# Minibinder substitutions against a response regulator

The target is a response regulator transcription factor from Gammaproteobacteria.

Target sequence: MRILLAEDDRSQAESIQSWLELDGYQVDWVERGDYALTAIEQHDYDCILLDRGLPQLAGEKVLTTIRHKQKNVPVIFITARDSIHDRVEGLDLGANDYLVKPFSLEELSARIRAQLRKAELST

Starting binder: SREELERELEEVKRLAKEELKEIVFFRRNRDKLSERGKRIYKVVVKDFKAKLKRFKELMRELNQ

Co-folded model of the target and the binder:
Amino acid sequence: MRILLAEDDRSQAESIQSWLELDGYQVDWVERGDYALTAIEQHDYDCILLDRGLPQLAGEKVLTTIRHKQKNVPVIFITARDSIHDRVEGLDLGANDYLVKPFSLEELSARIRAQLRKAELST
Amino acid sequence: SREELERELEEVKRLAKEELKEIVFFRRNRDKLSERGKRIYKVVVKDFKAKLKRFKELMRELNQ
């Protein structure tokens, strides 16, 4: 199982990457939205963890770009934005789930497993 | 034996996860750490890195 992590906070990215690697995932980390698009074009990911506020290219734009190209890979937004409006907006853009900072690493793992299970059931 | 390696893998994984949760807690509360707290944090980080290295070694041995 291969996960793309698009997160510009190095400390948080290292913690997430280490946690998921302990669970047996292969994790590719990028710090910018444009790098995320390049990675998605070059590799098949089972799940994408996407910070909304990435530098150079916002996470919303990354998401809309890949959905326009009909890539249906599960995307979980990670963000400090927690209003009902922000959550609805993210889901309307095509995100599969939404995770508000600060979050537990255990909650992150649970949400990834849920997305992988849903994707497996979708032929 | 393979069984012994698998048992060690599960224990290393469990302990590494607990230490990583402690590291995240320390980082979120960095401004409130005493000098003793900062020294404990450094020990926990060192221990975690050693366990992560051991975890990767075990994974390689078990995966052929």
């Amino acid at each position: 199982m291969r996960i793309l992590l698009a997160e510009d906070d190095r400390s948080q990215a290292e913690s997430i990457q280490s946690w998921l690697e302990l669970d047996g995932y292969q994790v590719d980390w990028v710090e910018r939205g444009d790098y995320a698009l390049t990675a998605i074009e070059q590799h098949d990911y089972d799940c994408i963890l996407l910070d909304r506020g990435l530098p150079q290219l916002a996470g919303e734009k990354v998401l809309t770009t890949i959905r326009h190209k009909q890539k249906n890979v599960p995307v979980i937004f990670i963000t400090a934005r927690d209003s009902i409006h922000d959550r609805v907006e993210g889901l309307d853009l095509g995100a599969n789930d939404y995770l508000v900072k600060p979050f537990s690493l255990e909650e992150l793992s649970a949400r990834i497993r849920a997305q992988l299970r849903k994707a497996e059931l979708s032929t | 034996s393979r069984e012994e390696l698998e048992r060690e893998l599960e224990e290393v994984k469990r302990l590494a996860k607990e230490e990583l949760k402690e590291i995240v807690f320390f980082r979120r509360n960095r401004d409130k750490l005493s000098e003793r707290g900062k020294r404990i944090y450094k020990v926990v980080v060192k221990d975690f890195k050693a366990k992560l290295k051991r975890f990767k070694e075990l994974m390689r041995e078990l995966n052929q």

All structures and binding outcomes here are computational predictions, and none has been measured.

## Helix 1 and the surface around target W19

Problem 1. Binder K21 rests on target W19 and forms a salt bridge with E106, while binder R27 hydrogen-bonds to target S11 and S15. How do K21L and R27E fare?

Solution. The prediction is about level, so the starting binder remains the incumbent, the best design so far. L21 trades the salt bridge for packing on target L105, and E27 bonds only to S11. Gains and losses may cancel.

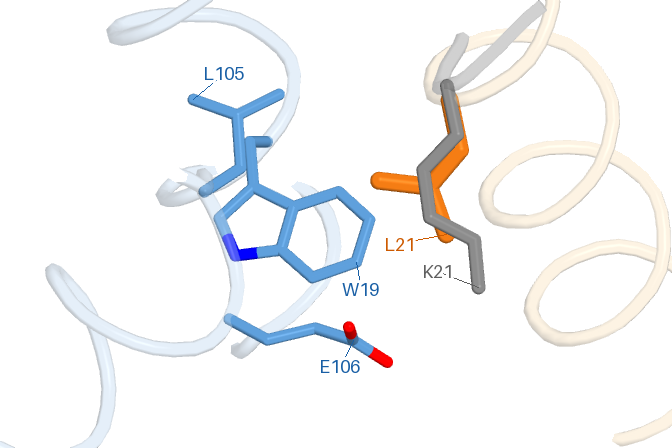
K21L beside target W19, L105 and E106, with the old side chain gray, the new one orange and target residues blue. The close-ups each come from a single predicted structure, whose polar contacts are dashed; the description keeps to bonds found in a majority of the models.

Problem 2. Binder L20 nestles among target S15, S18, W19 and L105, while K13 and F55 touch target L22. What follows from K13Q, L20F and F55Y?

Solution. The design comes out behind in the prediction, with no reliable placement on the target. Phenylalanine may crowd the leucine's site, though any of the substitutions could be responsible.

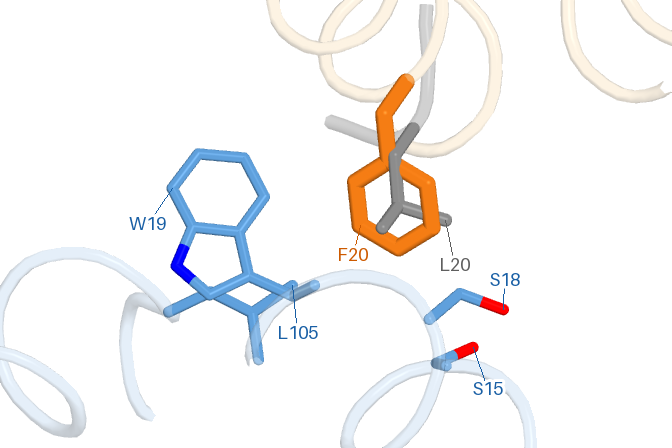
L20F with target S15, S18, W19 and L105.

## Both helices, around target W19 and L22

Problem 3. Binder L52 touches target L22, and K21 meets target W19 and E106. What do K21I and L52F do?

Solution. This design is more likely to bind, by the model, and becomes the incumbent. I21 packs against W19 and E106, while F52 spans target S18, E21 and L22. Broader nonpolar packing plausibly outweighs the lost salt bridge, although neither substitution is tested alone.

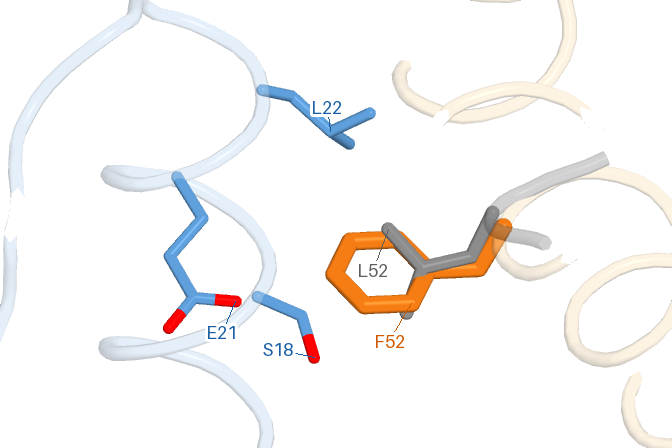
L52F with target S18, E21 and L22.

Problem 4. Binder K17 lies across target W19 and L22 and pairs with D23. L20 and I21 also touch W19, and F55 covers target E21 and L22. How do K17R, L20Y, I21L and F55L compare?

Solution. They fall far behind in the prediction, and the model cannot settle on a complex. Tyrosine may be too bulky at position 20, but the other changes cloud the cause.

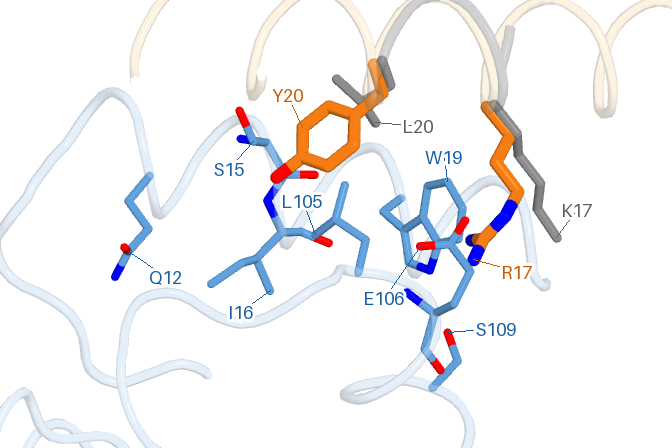
L20Y and K17R overlaid on the incumbent's pose, near target S15, W19 and L105.

Problem 5. Binder A16, F52 and F55 all touch target L22. R28 rests on target P102 and hydrogen-bonds to the F103 backbone. What about A16Q, R28L, F52Y and F55R?

Solution. Binding is far less likely, by the model, and the pose is uncertain. Polar groups around L22 may spoil its nonpolar cover, and leucine cannot make arginine's side-chain hydrogen bond.

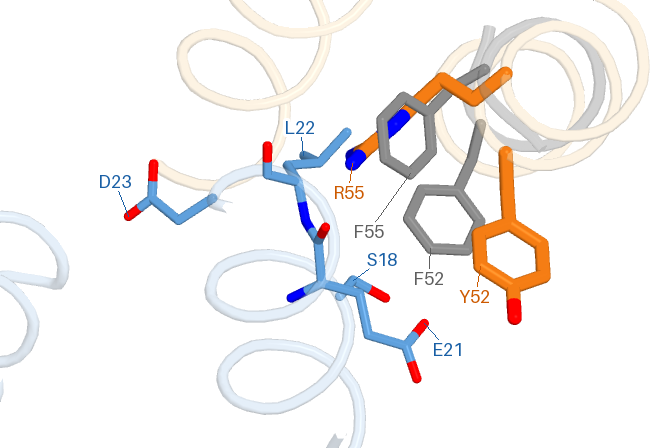
F52Y and F55R superposed on the incumbent's pose, near target S18, E21, L22 and D23.

## The target's serines and positions outside the interface

Problem 6. Binder V24 grazes target S15 and L105, and R27 hydrogen-bonds to S11 and S15. Where do V24A and R27E leave the design?

Solution. It lands far behind in the prediction, without a dependable pose. R27E is tolerated in design 1, so suspicion falls on shrinking V24, though the surrounding sequence differs.

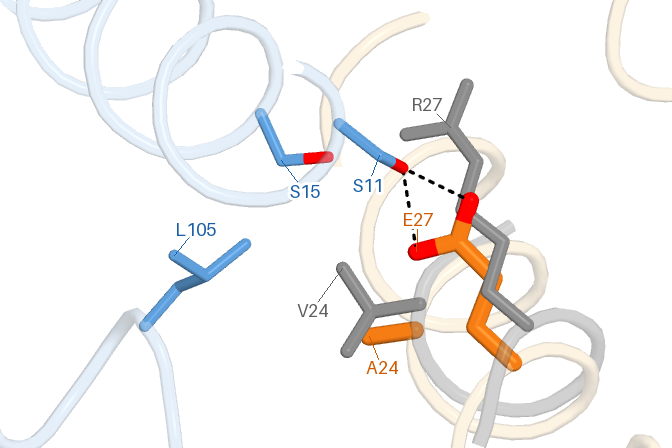
R27E and V24A with target S11, S15 and L105.

Problem 7. Binder R27 reaches target S11 and S15, whereas E22, K42 and V43 make no lasting target contact. What comes of E22R, R27Q, K42A and V43R?

Solution. The design comes out ahead in the prediction and takes over as incumbent. Q27 bonds to S15, V24 now packs on target L105, and the other substituted residues stay out of contact. A neutral amide can suit serine hydroxyls, but the source of the gain is unclear.

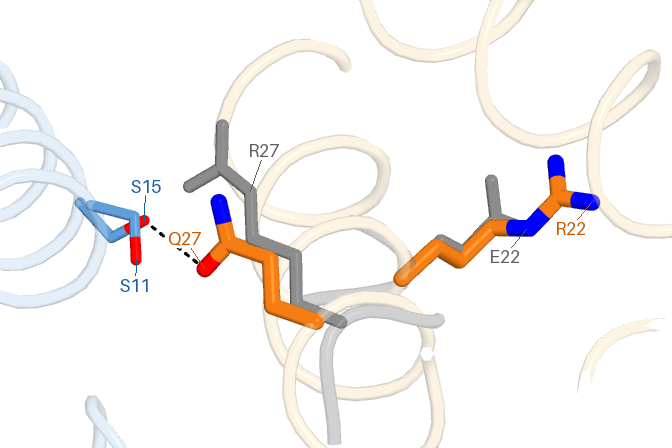
R27Q and E22R, with target S11 and S15.

Problem 8. Binder L20 and F48 both touch target S18, with L20 also meeting S15, W19 and L105. How does the model judge L20N and F48W?

Solution. It finds binding far less likely and offers no trustworthy pose. Asparagine probably gives up nonpolar packing, and tryptophan may need more room than is available.

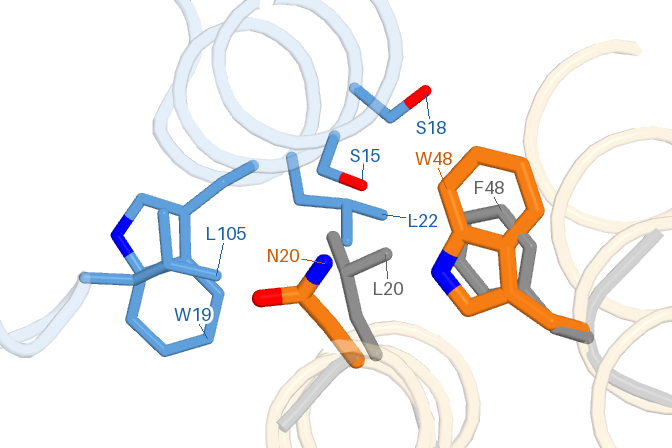
L20N and F48W laid over the incumbent's pose, near target S15, S18, W19, L22 and L105.

Problem 9. Binder I40, A42 and V44, in helix 2, have no persistent target contacts. What is the effect of I40D, A42P and V44T?

Solution. The prediction puts this design ahead, making it the incumbent. The new residues also stay out of contact, while Q27 gains a bond to target S11 and V24 loses its packing on L105. These shifts do not clearly explain the gain. Proline might reshape the helix, but that is conjecture.

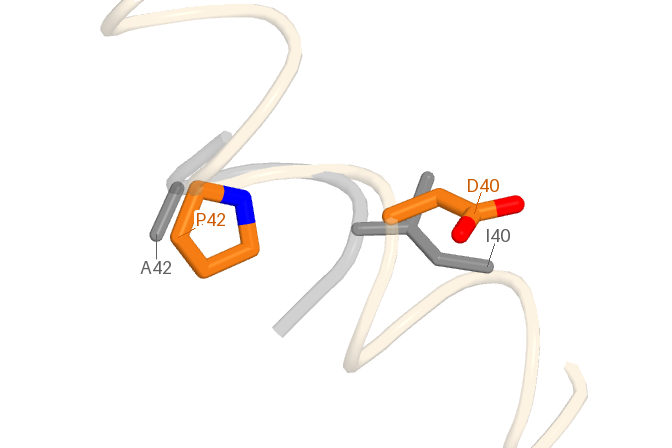
I40D and A42P, with no target residue close enough to draw.

## Target E21, D23 and the P102 loop

Problem 10. Binder K17 and K56 form salt bridges with target D23 and E21, respectively, and I21 packs on W19 and E106. How do K17R, I21V and K56Q perform?

Solution. They come out behind in the prediction. R17 keeps the D23 bridge but swaps packing on target L22 for a backbone bond. V21 no longer reaches E106, Q56 loses E21, and Q27 lets go of S11. Reduced packing and the missing charge pair may both matter.

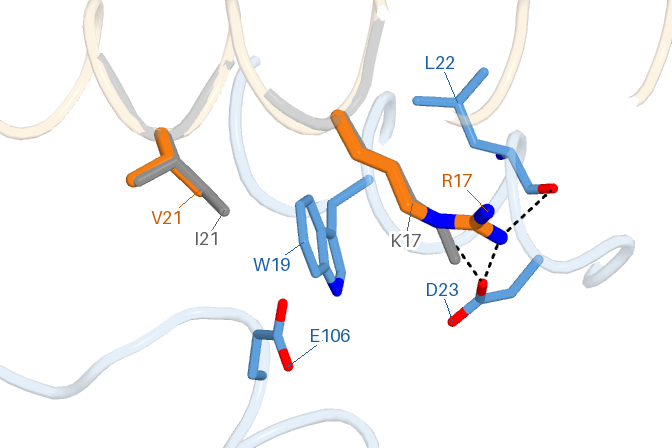
K17R and I21V with target W19, L22, D23 and E106.

Problem 11. Binder F52 and F55 cover target E21 and L22, and F52 also touches S18. What happens with F52Y and F55Y?

Solution. By the model, the design is less likely to bind. Y52 adds a hydrogen bond to E21, and Y55 bonds to the E21 and L22 backbone, but Y55's packing on E21 and Q27's bond to S11 disappear. The new bonds may not repay the cost of taking the hydroxyls out of water.

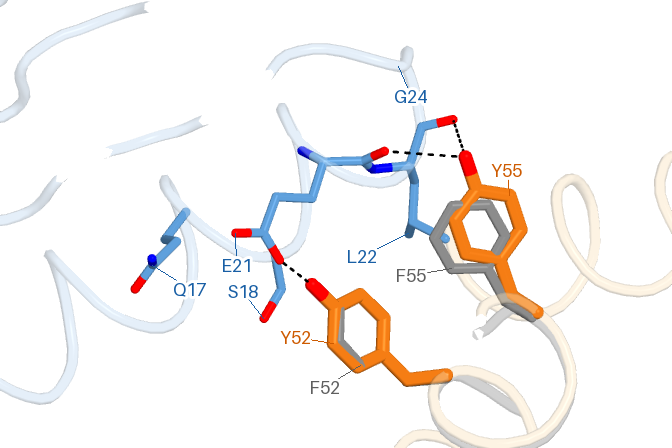
F52Y and F55Y with target S18, E21 and L22.

Problem 12. Binder R28 engages target P102 and the F103 backbone, while F52 covers S18, E21 and L22. How do R28F and F52D compare?

Solution. The result is behind the incumbent in the prediction. F28 packs along target K101, P102 and F103 without the backbone bond. D52 loses steady contact, perhaps repelled by E21, and V24 replaces L20 against target L105. The extra loop packing seems insufficient compensation.

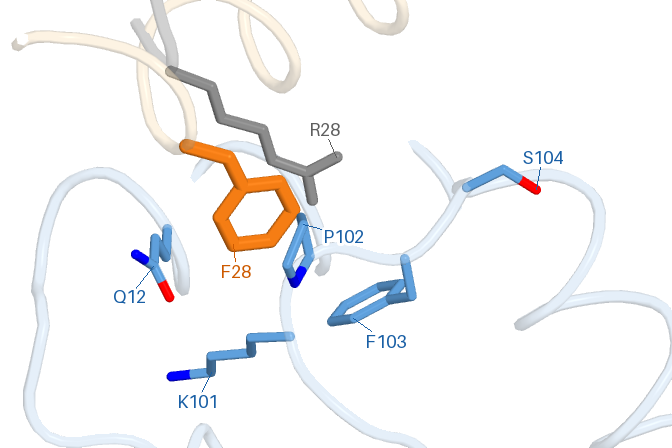
R28F with target K101, P102 and F103.

## Across the interface, from target L22 to F103

Problem 13. Binder L20 sits among target S15, S18, W19 and L105, V24 brushes S15 and L105, and F55 covers E21 and L22. What do L20H, V24A and F55Y bring?

Solution. The model rates binding far less likely. H20 bonds to S18 and the S15 backbone but loses L105, A24 falls out of contact, and Y55 adds backbone bonds. R28 also leaves the target loop, suggesting that disturbed central packing has effects farther away.

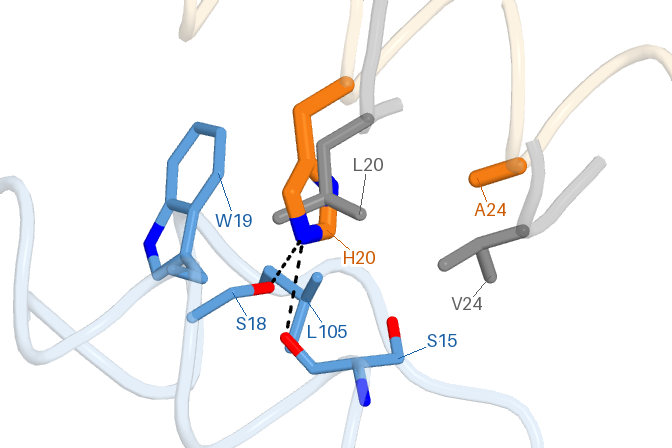
L20H and V24A with target S15, S18, W19 and L105.

Problem 14. Binder R28 touches target P102 and bonds to the F103 backbone, while F55 packs on E21 and L22. What is predicted for R28E and F55Y?

Solution. This pair comes out behind. Y55 keeps its packing and adds backbone bonds, while E28 retains only P102. Glutamate cannot donate a hydrogen bond as arginine does, which may explain the setback, though tyrosine could contribute.

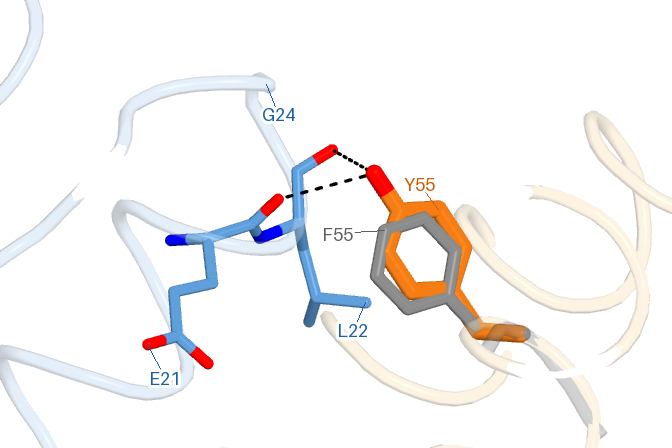
F55Y with target E21, L22 and G24.

Problem 15. Binder I21 meets target W19 and E106, R28 holds the P102 loop, and F48 rests on S18. How do I21V, R28L and F48Y fare?

Solution. The design trails far behind in the prediction. V21 loses E106, L28 loses the F103 bond, and Y48 replaces packing on S18 with a hydrogen bond. Several modest losses probably add up, despite V24 gaining L105 and Q27 gaining S15.

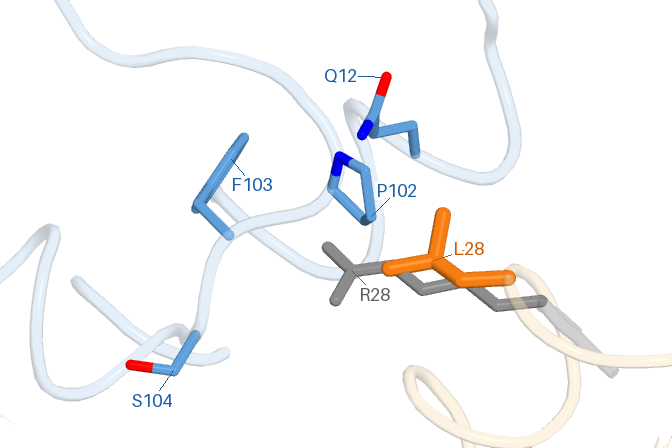
R28L with target Q12, P102, F103 and S104.

Problem 16. Binder A16 and K17 touch target L22, K17 pairs with D23, L20 packs on W19, and R28 bonds to F103. What follows from A16G, K17R, L20Y and R28Y?

Solution. Binding becomes far less likely, by the model, with no credible pose. Glycine may loosen helix 1 and the tyrosines may fit poorly, but their effects cannot be separated.

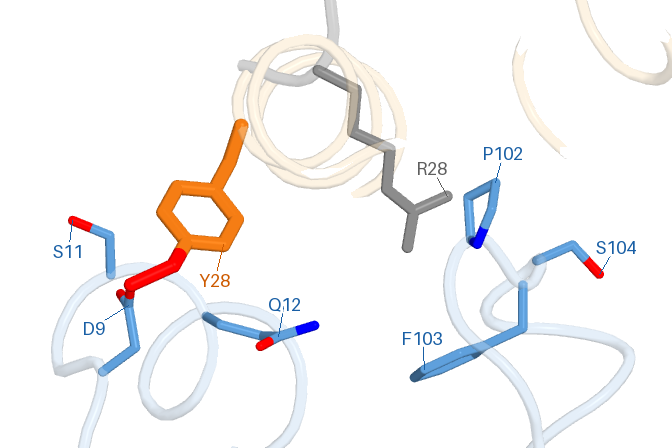
R28Y with target S11, Q12, P102 and F103.

## What the target wants from a binder

Design 9 is the overall best, far ahead of the start in the prediction and with a confidently modelled interface. It carries K21I, E22R, R27Q, I40D, K42P, V43R, V44T and L52F.

Final binder: SREELERELEEVKRLAKEELIRIVFFQRNRDKLSERGKRDYPRTVKDFKAKFKRFKELMRELNQ

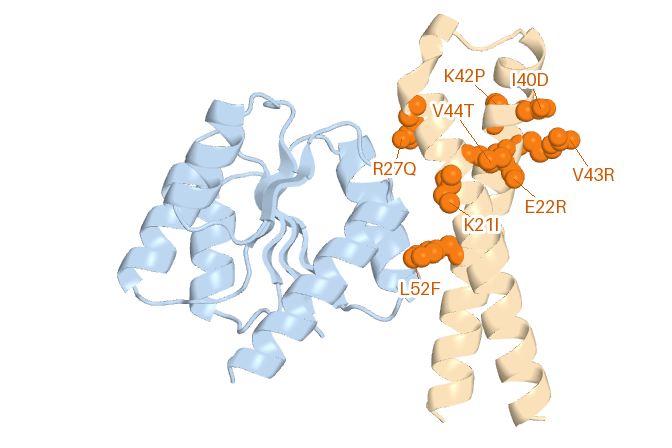
The final complex, with the target pale blue, the binder pale orange and side chains that differ from the start as orange spheres.

The predictions favor a nonpolar center: binder L20 and I21 on target W19, F48 on S18, and small A16 with F52 and F55 around L22. At the edges, they favor positive K17 and K56 opposite target D23 and E21, polar Q27 by the serines, and R28 bonding to the F103 backbone. Positions outside the interface can matter too, for reasons the contacts leave open.

They disfavor aromatic or polar replacements for L20, shrinking I21 or V24, replacing R28, and adding hydroxyls to the phenylalanines, even where new hydrogen bonds form. Because every design combines substitutions, these are recurring patterns rather than isolated effects.